Shaping a nanobody against Helicobacter pylori ClpS

How does a binder hold a surface where greasy and charged groups sit side by side? That was the problem at this site on ClpS, the ATP-dependent Clp protease adapter protein of Helicobacter pylori. A helix displayed tyrosines and aliphatic side chains among acids and bases, beside a strand offering backbone hydrogen bonds. A nanobody had to cover the nonpolar parts without stranding the polar ones away from water.

The target sequence: MKMHQIPTPTMSQVIMLNDSITTAEFMVSALRDFFDKPLEEAQKLMLSIHRDGDGVCGVYPYEIAIYKAVCVRDKARARFPLRLMVQEVK

The starting nanobody: EVQLLESGGGEVQPGGSLRLSCAASGFTFSTNIMSWYRQAPGKQREWVSIITSGGGSNYAESVKGRFTISRDNAKNTLYLQMSSLRAEDTAVYYCARIAYGGGFVDIDSLKTYWGQGTLVTVKP

In silico complex, binder last:
Amino acid sequence: MKMHQIPTPTMSQVIMLNDSITTAEFMVSALRDFFDKPLEEAQKLMLSIHRDGDGVCGVYPYEIAIYKAVCVRDKARARFPLRLMVQEVK
Amino acid sequence: EVQLLESGGGEVQPGGSLRLSCAASGFTFSTNIMSWYRQAPGKQREWVSIITSGGGSNYAESVKGRFTISRDNAKNTLYLQMSSLRAEDTAVYYCARIAYGGGFVDIDSLKTYWGQGTLVTVKP
Repeated sequence: MKMHQIPTPTMSQVIMLNDSITTAEFMVSALRDFFDKPLEEAQKLMLSIHRDGDGVCGVYPYEIAIYKAVCVRDKARARFPLRLMVQEVK
Repeated sequence: EVQLLESGGGEVQPGGSLRLSCAASGFTFSTNIMSWYRQAPGKQREWVSIITSGGGSNYAESVKGRFTISRDNAKNTLYLQMSSLRAEDTAVYYCARIAYGGGFVDIDSLKTYWGQGTLVTVKP
């Protein structure tokens, strides 16, 4: 079956920003739970975000990237000022 | 104008079930991420569940396994099936539309549209 009318989804990256309040534990849990990172990879990425000021959590179709970023923001909201951004990948 | 009208709230015994509905208008429902939030008396509004246009979904840990979010794009309606209800589920439940555009997006700058809410009371 051919699906001529289904557009190719725009791929986007989710970017997590470092801040001085959000804990490493929360960042690692978010990377594992929402971005499917194994524990060791999530820990490495968390350290990289801390070192570099931000990091790419993953690349997804645009709607899915937004969805994941909103999920993480909503889970963080009452405790942490964690910021996330979504950017198209070309 | 975006309008979100929740219904289906009421009183229920612990362990009971309710189905909430949210009628949406003023935007293209079928292509928008939709969400449920709730606010218990004296507490801050908290996230409950989210669903993508294609039906991918996620849940707050406190409701996972008991609540199911769904949508009917032909009827412009969002649903929340609640089961195994507990006293701590007592809250006003809000339907929400998360508006977003293309390109570079700071999640904290996204606009969220809310309904008026529907009250769910789980009595002992």

All structures were computed, and all binding effects were predicted from them rather than measured. Numbering ran sequentially along each chain, not by an antibody scheme.

1. We begin in the binder's CDR3, with G102W/D106F. The Gly102 backbone hydrogen-bonded to target Tyr62, while Asp106 formed a salt bridge with target Arg83 and lay against Met85. Predicted affinity was flat, and the start remained the running best. The tryptophan reached target Met1, Pro7 and Tyr62, and the phenylalanine covered Arg83 and Met85. The Arg83 salt bridge disappeared, as did one between binder Asp108 and target Arg73, so added packing may have offset lost charge pairing.

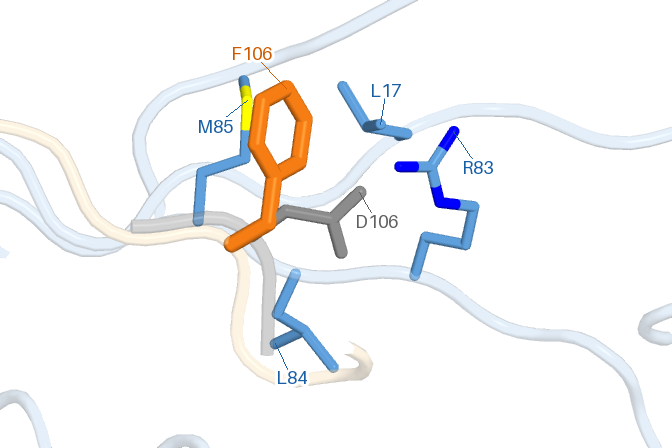
D106F beside target Leu17, Arg83, Leu84 and Met85, with the old side chain gray, the new one orange and target residues blue. Dashes in these pictures mark polar contacts in a single prediction; a bond that most other predictions lack is treated as absent in the text.

2. V105T changed a CDR3 valine that rested on target Tyr62 and Ile66 and paired backbones with Val86. The predicted change in binding was a probable decrease, and the edit was dropped. Threonine kept the backbone bond but lost the packing. Its hydroxyl, replacing a methyl, apparently earned nothing in return in this model.

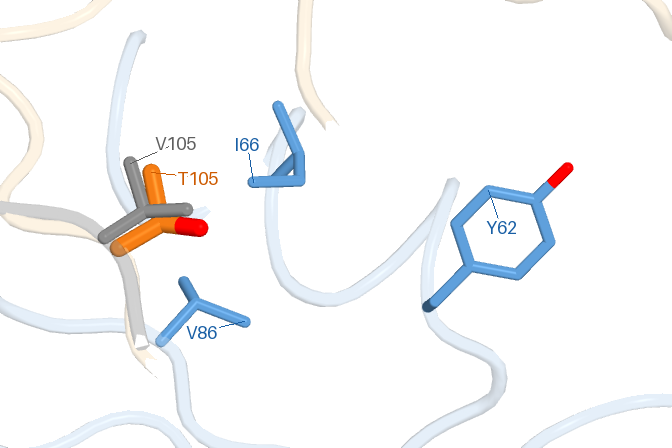
V105T with target Tyr62, Ile66 and Val86.

3. In CDR2, G56I replaced a glycine that only grazed target Tyr67. The computed verdict on binding was favorable, and this mutant became the running best. Isoleucine settled against Tyr67 with no contact changes elsewhere, which suggested a benefit from covering more of that aromatic ring.

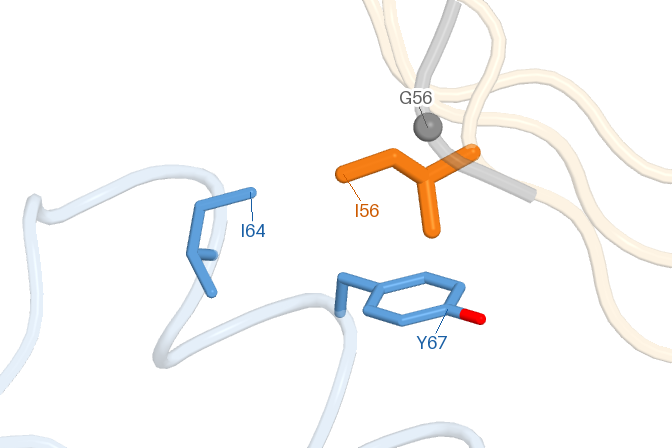
G56I with target Ile64 and Tyr67.

4. N32S/I33L took us to CDR1, where Asn32 hardly met target Glu63 and Ile33 touched Glu63, Ile66 and Tyr67. In this binder, the pair was predicted to boost binding, and both edits were carried forward. Ser32 stayed peripheral, and Leu33 kept only target Tyr67. Binder Thr52, Asn58 and Ile98 gained contacts with target Glu63, Tyr67 and Val70, respectively, although binder Tyr59 lost its backbone bond to target Lys75. The loops may have seated better, but neither edit could be credited alone.

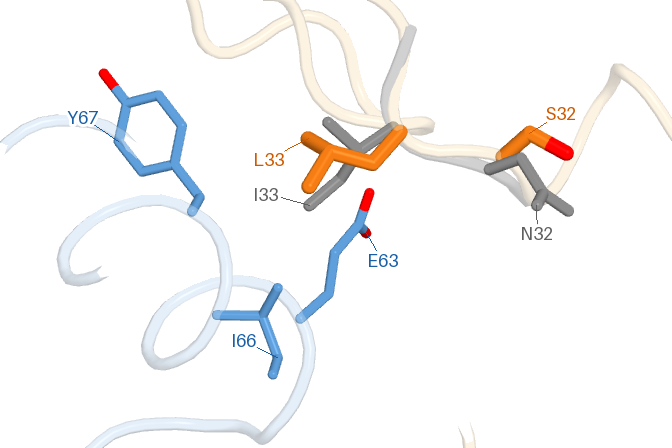
N32S/I33L with target Glu63, Ile66 and Tyr67.

5. G102W came by itself, at a CDR3 glycine that now only brushed target Tyr62. Modelled binding held steady versus the running best, which stayed in place. The indole lay against Tyr62, while contacts elsewhere shifted both ways. Extra bulk here seemed to buy little.

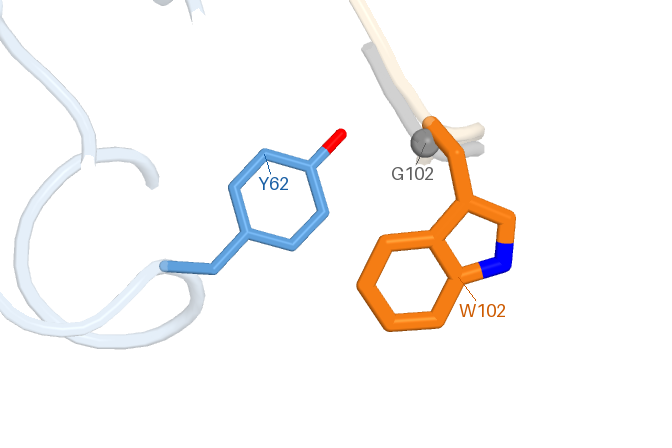
G102W with target Tyr62.

6. S57T/K111T altered a CDR2 serine whose backbone bonded to target Tyr67 and a CDR3 lysine with no lasting target contact. Predicted affinity stayed level, and neither edit was kept. Binder Thr57 preserved the backbone bond and Thr111 found no stable partner, so presumably neither side-chain change mattered much.

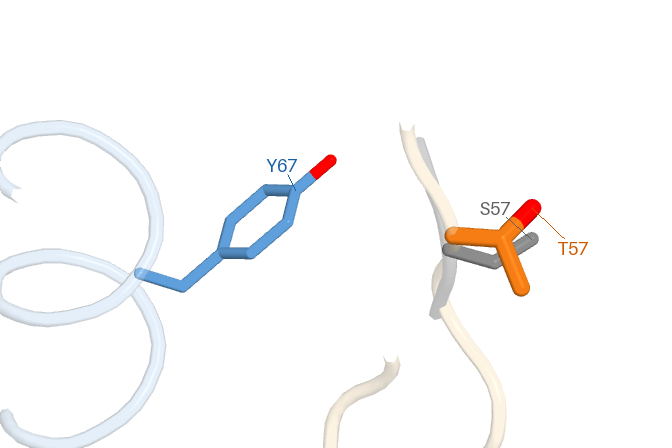
S57T with target Tyr67.

7. I98L moved the branch point of a CDR3 side chain that leaned on target Val70. The computed change in binding was essentially none, so isoleucine stayed. Leucine also reached Val70, and despite some reshuffling elsewhere, either shape appeared adequate.

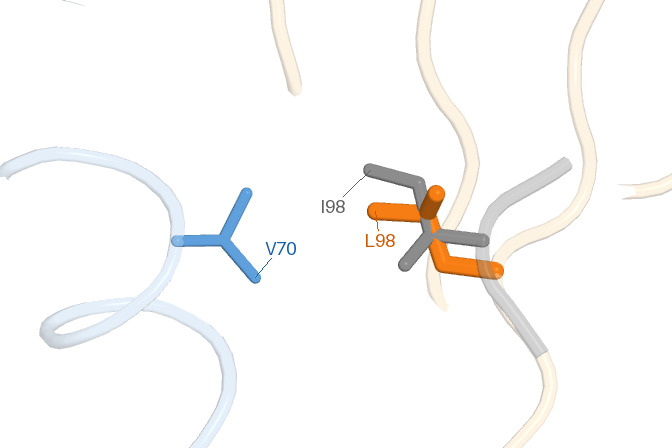
I98L with target Val70.

8. G101S added a side chain to a CDR3 glycine whose backbone bonded to target Tyr62. The predicted verdict was neutral, and the edit was set aside. Serine kept that bond, and binder Gly102 regained its own to the same tyrosine. A contact made through the backbone could plausibly tolerate a new side chain.

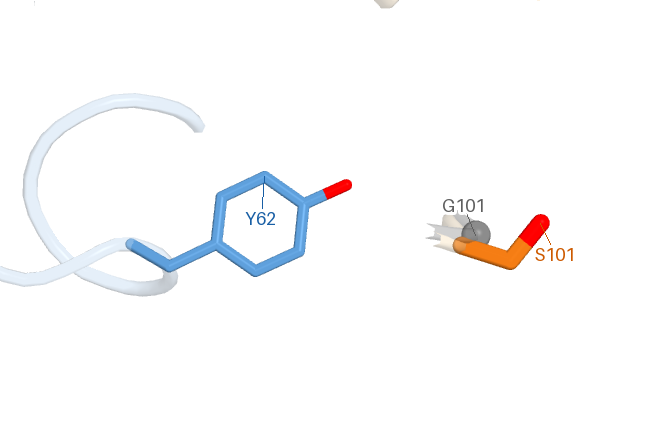
G101S with target Tyr62.

9. S53H replaced a CDR2 serine that hydrogen-bonded to target Glu63 through both backbone and hydroxyl. In this binder, the edit reduced predicted binding and was discarded. Histidine touched Glu63 but made neither bond. Binder Thr52 and Tyr100 also lost Glu63, and binder Leu33 lost target Tyr67. The ring was probably too large to sit where serine had cradled the carboxylate.

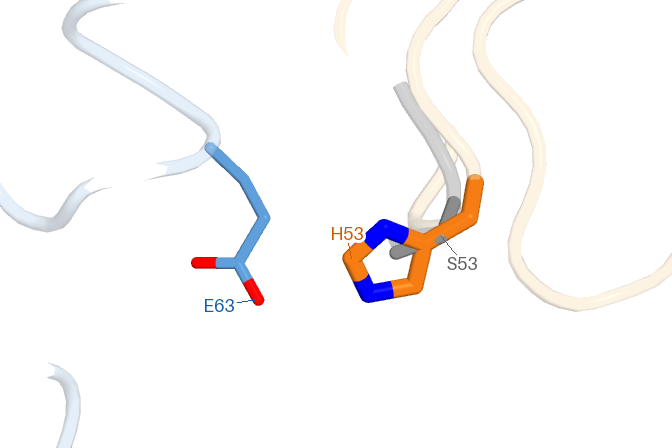
S53H with target Glu63.

10. G102P put a rigid residue in place of the CDR3 glycine skimming target Tyr62. Computed binding held steady, leaving the running best unchanged. Proline made equally faint contact, suggesting that the loop did not depend on glycine's flexibility here.

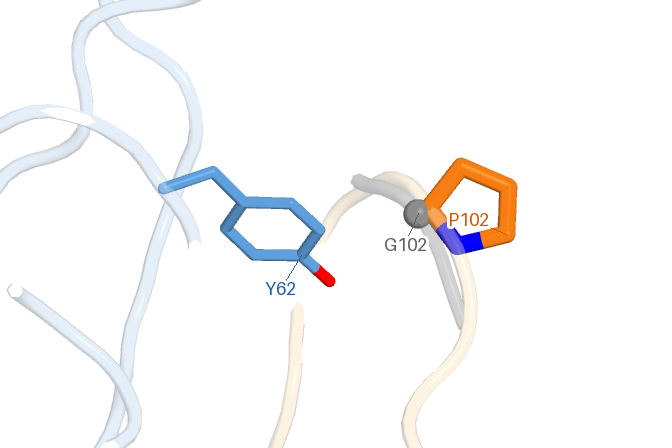
G102P with target Tyr62.

11. I56L/G101S changed the CDR2 isoleucine covering target Tyr67 and the CDR3 glycine bonded to target Tyr62. Expected affinity was flat, and the pair was not retained. Both contacts survived, consistent with either aliphatic side chain serving at binder position 56.

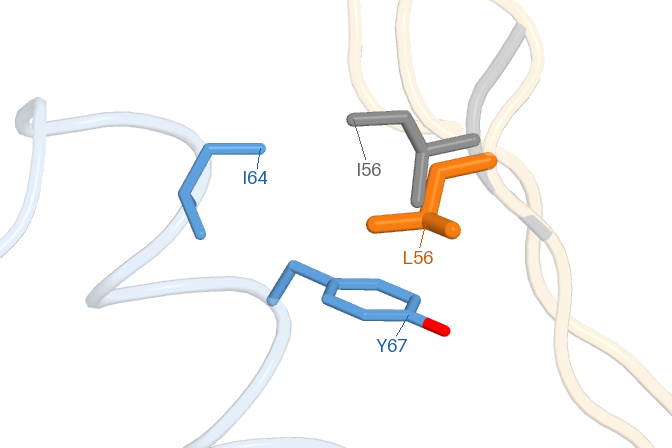
I56L with target Ile64 and Tyr67.

12. I107L edited a CDR3 residue nestled between helix and strand. It touched target Ala69, Val70, Arg73 and Leu84, with backbone bonds to Arg73 and Leu84. The predicted change in binding was a decrease, so isoleucine remained. Leucine kept the backbone bonds but traded packing against target Arg73 for Met85, and binder Asp108 lost its salt bridge to that arginine. This spot seemed to select for shape as well as greasiness.

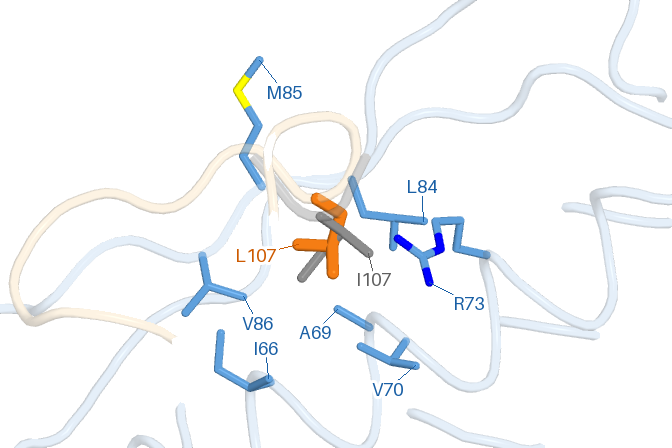
I107L with target Ile66, Ala69, Val70, Arg73, Leu84, Met85 and Val86.

13. L33V/G102Q shortened the CDR1 leucine resting on target Tyr67 and replaced the CDR3 glycine at the fringe of target Tyr62. The pair was predicted to reduce binding sharply and was dropped. Binder Val33 met target Glu63 instead of Tyr67, binder Thr52 lost Glu63, and the glutamine made scant contact. Earlier tolerance at position 102 made valine's shorter reach a plausible explanation, but no mutant separated these edits.

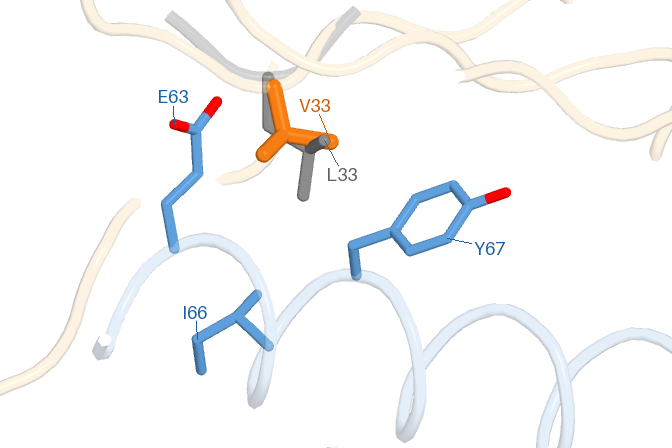
L33V with target Glu63, Ile66 and Tyr67.

14. T112Y enlarged a CDR3 threonine that had no consistent target partner. Modelled binding improved slightly over the running best, and the edit was carried forward. Tyrosine hydrogen-bonded to target Arg73, likely because its hydroxyl reached farther than threonine's. Meanwhile, binder Asn58 gained target Cys71 and binder Ile98 lost target Val70.

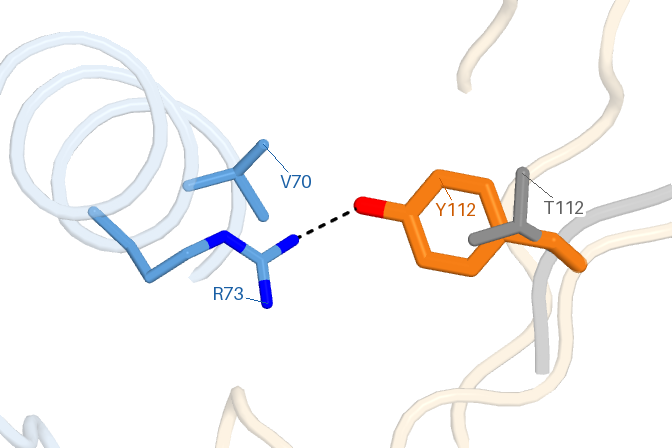
T112Y with target Val70 and Arg73.

15. G102T/V105T revisited the CDR3 glycine near target Tyr62 and the valine lying against Tyr62 and Ile66. Predicted affinity was about unchanged, and neither edit was adopted. Binder Thr102 remained marginal. This time Thr105 held on to target Ile66 and Val86 and hydrogen-bonded to Tyr62. A satisfied hydroxyl might explain the contrast with the second mutant, although the surrounding sequence differed too.

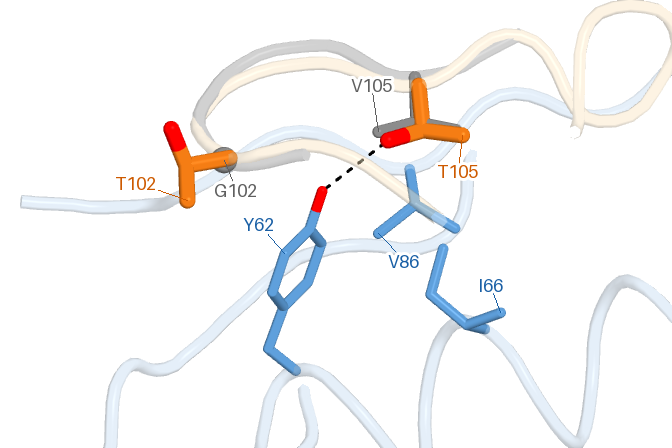
G102T/V105T with target Tyr62, Ile66 and Val86.

16. G101R/G102M put long side chains on neighboring CDR3 glycines, the first bonded to target Tyr62 and the second just grazing it. The computed verdict was neutral, and the running best stood. Arginine kept the backbone bond, and methionine reached target Thr10 and Tyr62. However, binder Gly103 lost its backbone pairing with target Glu88 and binder Val105 lost Tyr62, so gains and losses may have cancelled.

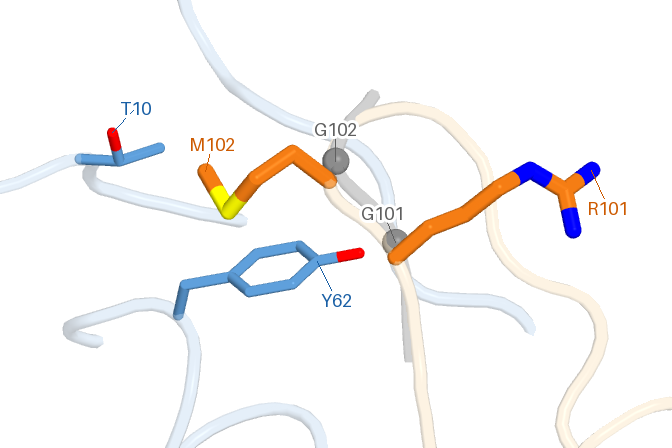
G101R/G102M with target Thr10 and Tyr62.

The best design overall was the fourteenth mutant, which carried N32S/I33L/G56I/T112Y. It was predicted to bind far better than the start, with a confidently modelled interface.

Its sequence: EVQLLESGGGEVQPGGSLRLSCAASGFTFSTSLMSWYRQAPGKQREWVSIITSGGISNYAESVKGRFTISRDNAKNTLYLQMSSLRAEDTAVYYCARIAYGGGFVDIDSLKYYWGQGTLVTVKP

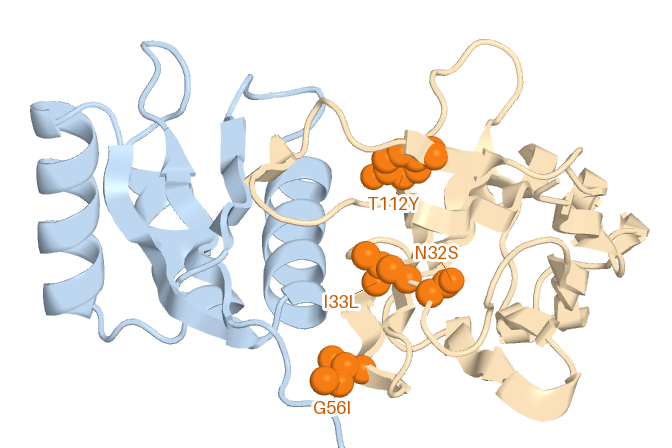
The whole final complex, with the target pale blue, the binder pale orange and side chains that differ from the start as orange spheres.

So what did this target want? Along its helix, the predictions favored nonpolar cover for target Tyr67, with isoleucine or leucine at binder position 56 joining Ile50, Thr52 and Leu33, which arrived together with Ser32. They also favored a small hydrogen-bonding residue, binder Ser53, at target Glu63. Framework Tyr37 and Trp47 met target Asp74 but were never varied.

Toward the strand, the favored CDR3 paired the backbones of Gly103, Val105 and Ile107 with target Glu88, Val86 and Leu84, while the branched side chains leaned on the helix. Binder Asp106 and Asp108 matched the charges of target Arg83 and Arg73, and binder Tyr112 added a slight predicted benefit.

The predictions argued against histidine at binder position 53, leucine at 107, the L33V/G102Q pair and, less surely, an unpartnered hydroxyl at 105. Bulk at 101 and 102 was tolerated but unrewarded. Above all, they favored covering the target's nonpolar surface while keeping its nearby polar groups paired.